Side-chain swaps in a minibinder against an HTH iclR-type domain-containing protein

Target, an HTH iclR-type domain-containing protein or one domain of it: MAEKKYNSSSQERGYRVLLLLAGHEFDGLAPGQLAEALKTNPSNITRDLRVLQEVGLAEPLPTDQRRWRLGPKLIQVATQFQQSLTEIKRRADEVQQRYTRTPS

Starting binder, 93 residues: SDEEKFEEIIAKLAIALLNISDPEEKRKEVEPLLEEFAKLVGFESFAEEALEFLEKKGLFSGSLSEKQQRRHPIFLAILEIIFQDEQAKKASS

Here is the predicted structure of the unmutated complex.
Amino acid sequence: MAEKKYNSSSQERGYRVLLLLAGHEFDGLAPGQLAEALKTNPSNITRDLRVLQEVGLAEPLPTDQRRWRLGPKLIQVATQFQQSLTEIKRRADEVQQRYTRTPS
Amino acid sequence: SDEEKFEEIIAKLAIALLNISDPEEKRKEVEPLLEEFAKLVGFESFAEEALEFLEKKGLFSGSLSEKQQRRHPIFLAILEIIFQDEQAKKASS
Repeated sequence: MAEKKYNSSSQERGYRVLLLLAGHEFDGLAPGQLAEALKTNPSNITRDLRVLQEVGLAEPLPTDQRRWRLGPKLIQVATQFQQSLTEIKRRADEVQQRYTRTPS
Repeated sequence: SDEEKFEEIIAKLAIALLNISDPEEKRKEVEPLLEEFAKLVGFESFAEEALEFLEKKGLFSGSLSEKQQRRHPIFLAILEIIFQDEQAKKASS
């Protein structure tokens, strides 16, 4: 049946938690908000968050420990991608300028 | 190899998200890449969910705010995490 789309529904739910937390670095999300968005119960979400916390991918918000945000390991990886995206754009601009640059 | 495929998908996604200004063309480029990623990691519903995320966060828009631009590397980081987790599962089996 269509209801069995995944090999591991709890692990895939953890990935969905990461997607939902993205963009909430300052305000965070409560487990109830995550549970509602993923159509599951809060105890499943709390379990997912604790697993993510153990590996550095999620953490409680410092100013409100009942809310959660992306953890330092995820932010570290994102910073590496931001540097890579900047370099890709710089190299593309550099190649463009070499073709149009006129010696003076 | 799975690593080479992942690196190619990520590079193409990064370029599409950064360089395509027309929202419909950006979506047309991104959608098949997310489907390839979903097959690569064995998480077939991921492509639809990732597209919904990108759309709701306004990341298909050609004119992105500074806040929205910071979400591209976060999204790519989430894909990296998923890929590494699934590779670790295969290596431990």

The site was mostly helical. Target L18, L19, L57, L74, V77, A78, F81 and L85 formed a hydrophobic surface, accompanied by the more polar Q11, E12, Y15 and R16 and a loop carrying A22 and G23. The binder met it chiefly with helix 4, supported by helices 1 and 3. All structures and outcomes described here were predicted by computation, and none was measured.

Round 1 combined the binder swaps A14R, I82L and E86L, and the predicted outcome, relative to the start, was a large loss. A14 had grazed target L85, while I82 had packed against target Y15 and E86 had hydrogen-bonded to it. The variant could not be placed reliably on the target. A long, charged arginine may have fitted poorly beside a leucine, but no swap could be blamed individually.

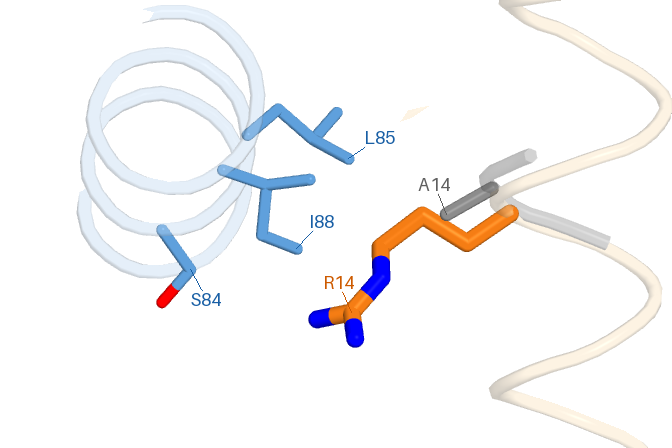
A14R near target S84, L85 and I88, with the old side chain gray, the new one orange and target residues blue. Dashes in these pictures mark polar contacts in a single prediction; the text follows the consensus of the predictions, so the two can differ.

In round 2 the E80R variant, modelled with the target, was seemingly a weaker binder. Arginine lay against target V77 and F81 just as glutamate had, and binder A77 even gained a contact with F81. The charge reversal may have mattered, but the contacts did not explain the loss.

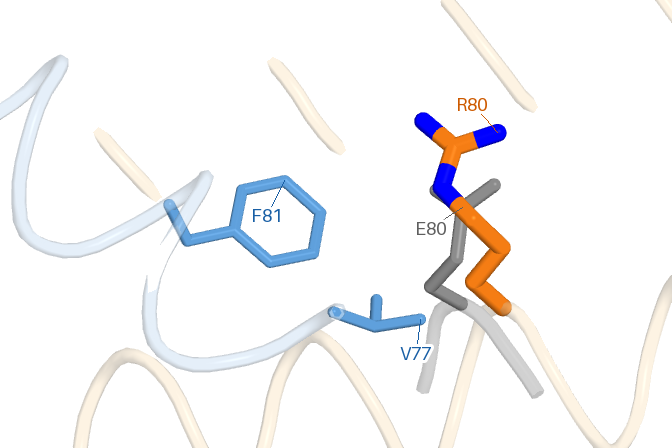
E80R beside target V77 and F81.

With E49D in round 3, predicted affinity held. Aspartate, though one carbon shorter, kept both the packing and the salt bridge with target R16, which suggested that either acid could reach it. Swaps that merely tied, like those that lost, were not carried forward.

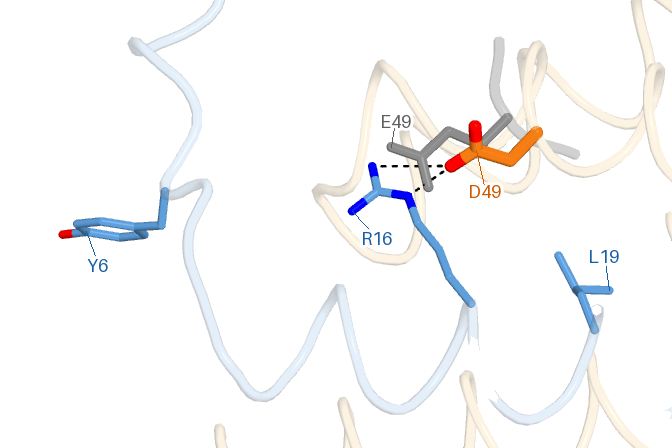
E49D with target Y6, R16 and L19.

Round 4 brought I74K, L76W and I82F, which the model suggested left affinity far lower than before. The original residues had rested on target A22, on F81 and L85, and on Y15, respectively. No dependable complex emerged. A new charge and two bulky rings may have been more than this closely packed face could accommodate.

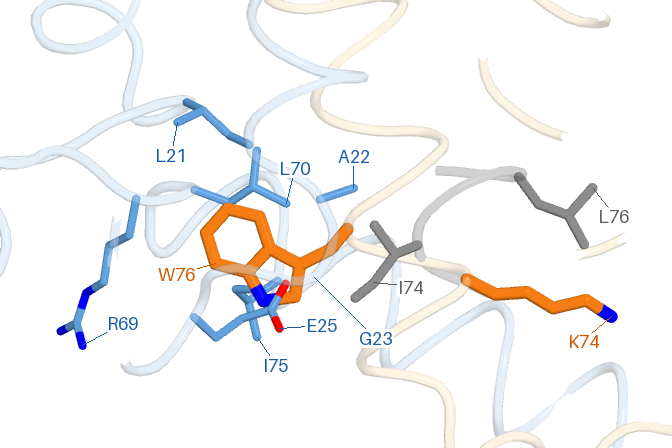
L76W and I74K, laid onto the earlier design's pose, with target residues including A22, G23 and L70.

For F53Y in round 5, the computed outcome was a wash. Tyrosine covered target L19 and A22 as phenylalanine had, so the added hydroxyl seemed tolerable. Binder K57 lost its hydrogen bond to the backbone of A22, and binder L76 left target L85, at no evident net cost.

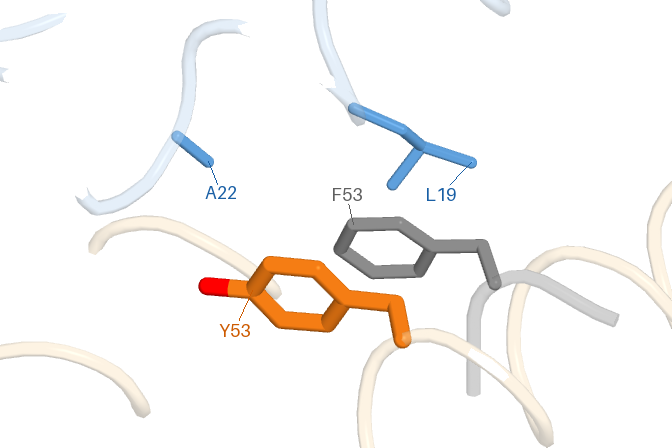
F53Y beside target L19 and A22.

In round 6 the variant with R70Q, P73A and E80Q was modelled as a stronger binder. Position 70 only brushed target Q82, before and after. Alanine at 73 kept proline's contacts with target A78 and Q82 but gave up F81 and L85, while glutamine at 80 kept target F81 and let go of V77. The gain therefore did not appear to come from added contact. Alanine generally suits a helix, and a neutral amide may sit more easily than a charge beside hydrophobic residues, but the effects were not separated. All three swaps entered the best design so far.

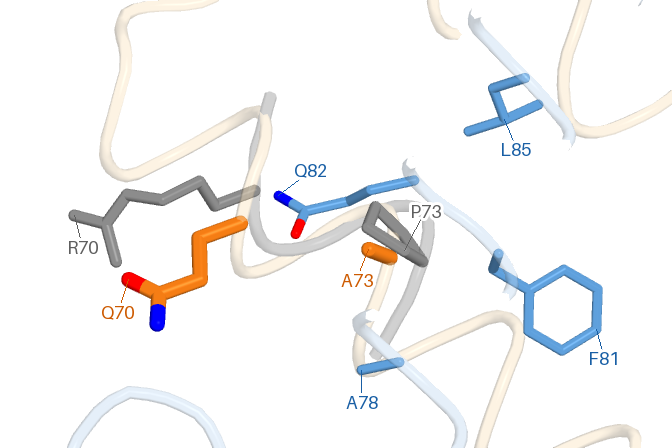
P73A and R70Q with target A78, F81, Q82 and L85.

After Q87M in round 7, expected affinity was essentially unchanged. Although the position lay on helix 4, neither side chain made lasting contact with the target.

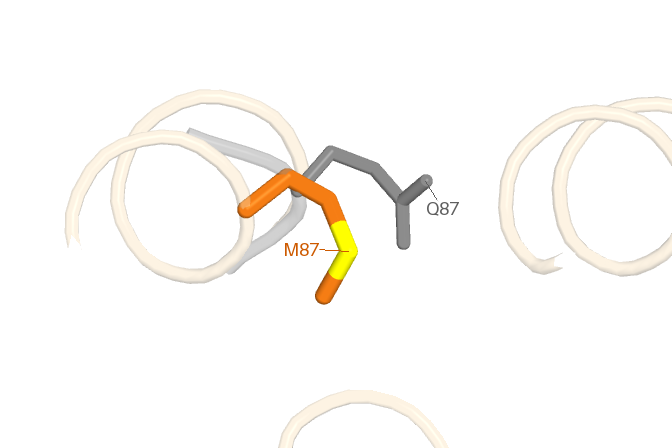
Q87M, with no target residue near enough to draw.

Round 8 introduced L17M, E86K and K89E, and the model put affinity higher than before. E86 had by then only skimmed target Q11 and Y15, whereas the longer lysine hydrogen-bonded to Q11. Position 89 kept its own bond to Q11 despite the charge reversal, as is possible with an amide that both donates and accepts. Position 17 stayed off the target, and binder L18 lost contact with target L85. The new hydrogen bond was a plausible but unproven cause, and the three swaps were kept together.

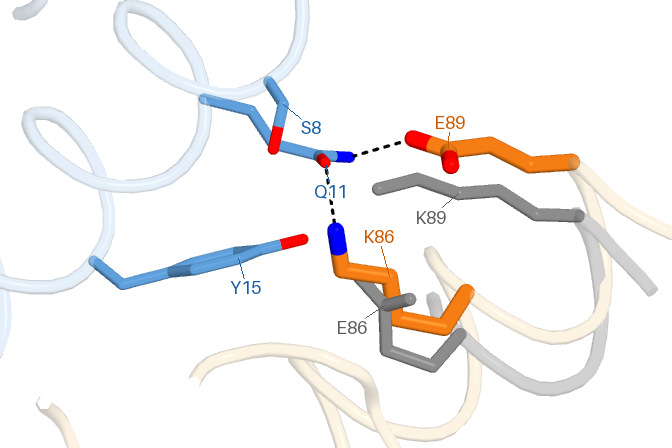
E86K and K89E with target S8, Q11 and Y15.

Round 9 tested I82L alone, and the predicted result against the best design so far was a loss. Both isomers packed against target Y15, so the difference may have lain in shape, since isoleucine branches nearer the backbone. The same swap might thus have contributed to the loss in round 1.

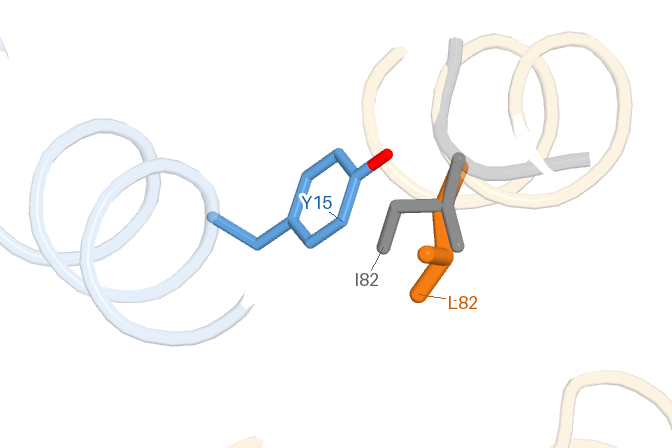
I82L beside target Y15.

The round 10 variant, with E49K, F75H and L76F, appeared in the model to be a far weaker binder. E49 had formed the salt bridge with target R16, F75 had lain on target L19, and L76 on target F81 and L85. The new binding arrangement was too uncertain to read. Lysine would be expected to repel R16, and histidine is a more polar partner for leucine, though neither was tested alone.

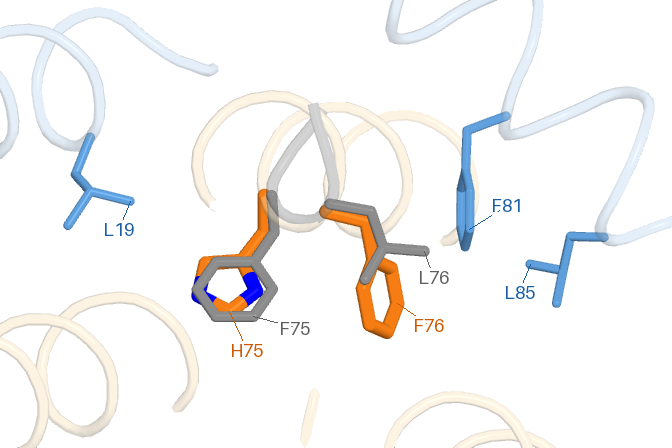
L76F and F75H with target L19, F81 and L85.

As a result of H72L in round 11, predicted affinity increased. Both residues packed against target L85, but leucine offered it a wholly nonpolar surface, and binder L18 regained its contact there. A better hydrophobic match was the likely reason, and L72 joined the best design so far.

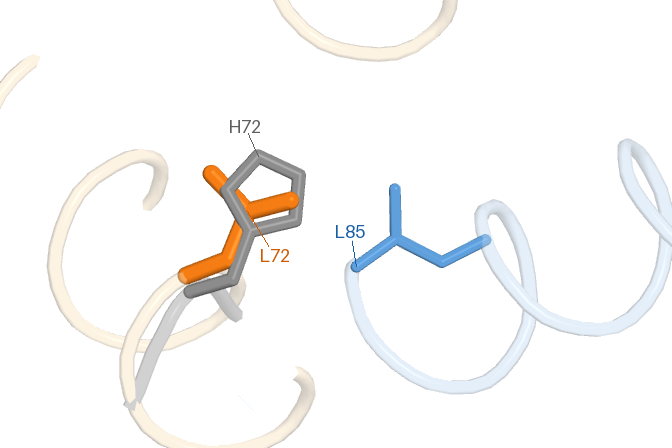
H72L beside target L85.

Round 12 combined I10M, I81P and I82F, which left computed affinity far lower. The three positions still touched target F81, L57 and Y15, respectively, but binder I74 lost target L70 and binder A77 lost target L74. Proline lacks the backbone hydrogen needed in the middle of a helix, so it may have distorted helix 4, although the other swaps could have shared the blame.

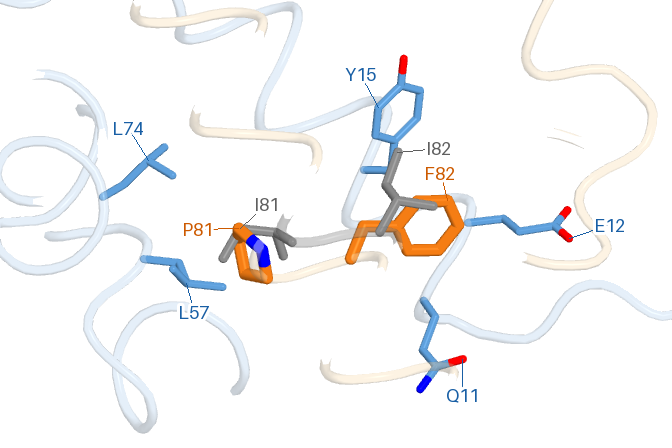
I81P and I82F with target residues including Y15, L57 and L74.

The predicted outcome of E35K in round 13 was neither gain nor loss. This helix 2 position had no stable contact with the target under either charge.

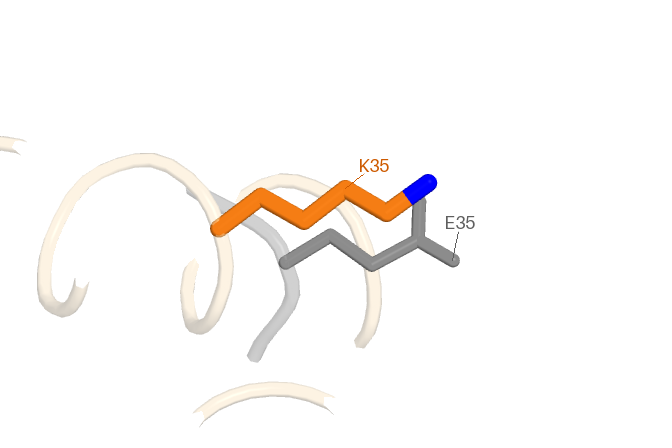
E35K, with no target residue close enough to show.

In round 14 the modelled K57Q variant seemed no different as a binder. Lysine's hydrogen bond to the backbone of target A22 gave way to a faint touch on G23, and binder A77 lost target L74. As in round 5, that hydrogen bond looked dispensable.

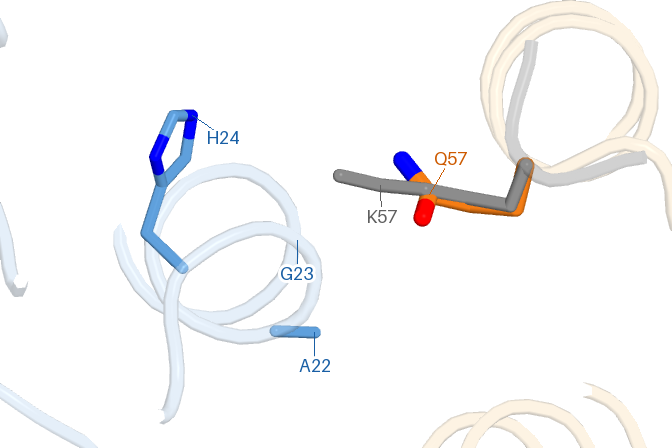
K57Q near target A22, G23 and H24.

With F43M, F53L and L72V in round 15, predicted affinity fell steeply. Methionine at loop position 43 retained target E12 and Y15. Leucine at 53 kept target L19 but lost A22, and valine at 72 no longer reached target L85. Other contacts shifted both ways. Removing two rings and shortening a leucine probably left the hydrophobic surface less well covered.

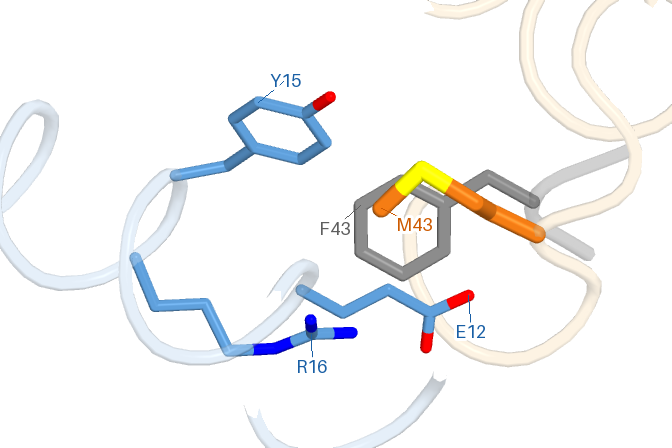
F43M with target E12, Y15 and R16.

For round 16, the model suggested that I81V left affinity where it was. Valine still reached target L57, so isoleucine's extra carbon seemed unnecessary. The design retained I81.

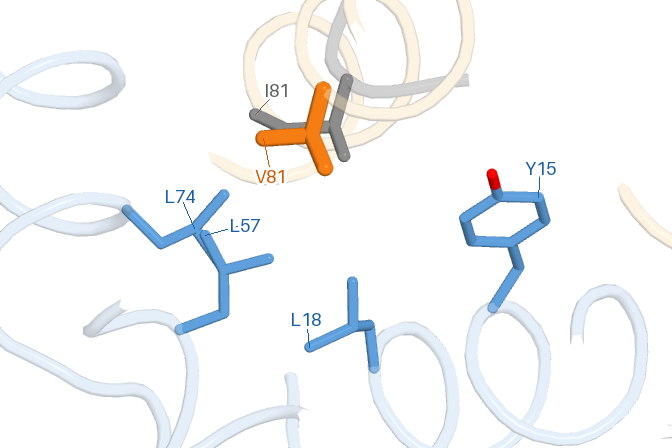
I81V among target Y15, L18, L57 and L74.

The computed outcome for R71M in round 17 was a gain. Arginine had by this stage made only glancing contact with target G23, whereas methionine settled against target A22. A flexible, nonpolar chain presumably suited the alanine methyl group better than a charged one did. The swap was carried forward.

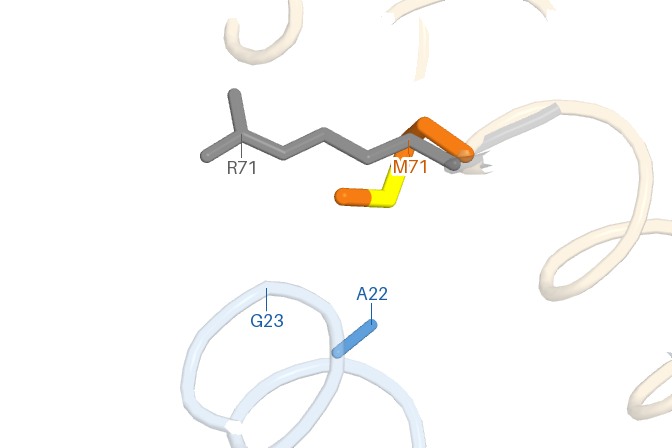
R71M beside target A22 and G23.

In round 18 the variant with A77L, E89Q and S93L was modelled as a much weaker binder. A77 had nestled among target L74, V77, A78 and F81, but leucine met only V77 and A78, and binder I10, L18 and I74 each lost packing. Position 89 kept its hydrogen bond to target Q11, and position 93 stayed clear of the target. The pattern suggested, without proving, that leucine at 77 had wedged the surfaces apart.

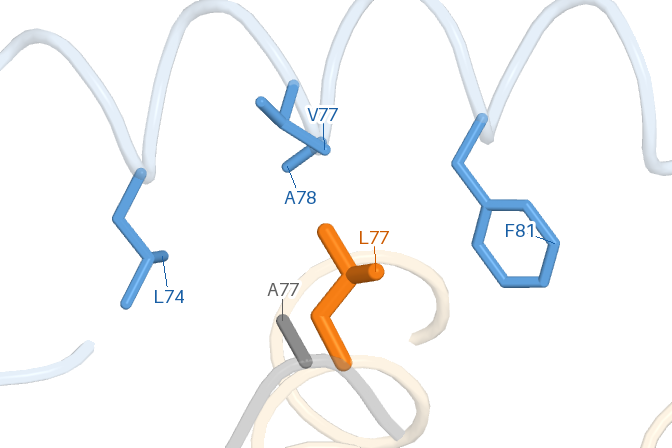
A77L among target L74, V77, A78 and F81.

Following F53V, A77F and I82W in round 19, expected affinity dropped sharply. Valine at 53 traded packing on target L19 and A22 for light touches on L19 and L20. Phenylalanine at 77 lost target A78, while tryptophan at 82 spread from target Y15 onto E12 as well. Helix 1 lost contacts with target F81, L85 and I88, perhaps because the larger rings displaced the binder.

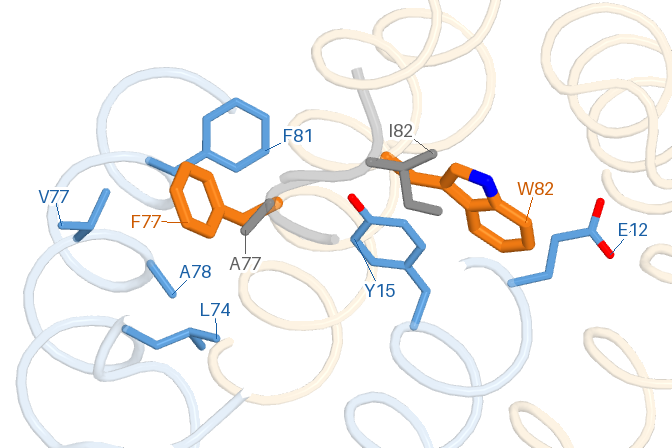
A77F and I82W with target E12, Y15, L74, V77, A78 and F81.

The best design overall came from round 17 and carried L17M, R70Q, R71M, H72L, P73A, E80Q, E86K and K89E. It was predicted to bind far better than the start.

Final binder: SDEEKFEEIIAKLAIAMLNISDPEEKRKEVEPLLEEFAKLVGFESFAEEALEFLEKKGLFSGSLSEKQQQMLAIFLAILQIIFQDKQAEKASS

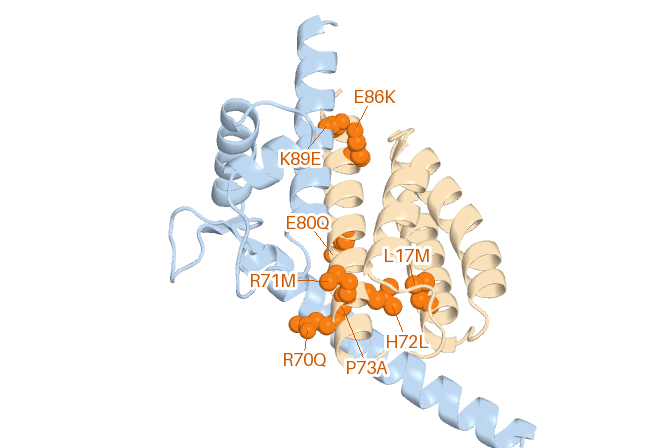
The final complex, with the target pale blue, the binder pale orange and the side chains that differ from the start as orange spheres.

The predictions favored a binder whose helix 4 presented a closely fitted, largely nonpolar face. The clearest evidence came from single swaps, which supported methionine at 71 against target A22, leucine at 72 against target L85, and isoleucine over leucine at 82 against target Y15. Small alanines at 73 and 77 lay against the target helix bearing F81, binder I78 covered target L18 and L19, and either isoleucine or valine served at 81. Binder I10, L18 and L76 added packing across target F81, L85 and I88, while position 53 accepted phenylalanine or tyrosine over target L19 and A22.

Around that face, the favored design had an acid at 49 for target R16, hydrogen-bonding partners at 86 and 89 for target Q11, and a neutral glutamine at 80, although the residues at 80, 86 and 89 arrived only in groups. The predictions argued against arginine at 80. Less certainly, because the swaps came in combination, they also argued against bulk at 77 and 82, proline at 81, positive charge at 14, 49 or 74, and smaller side chains at 53 and 72.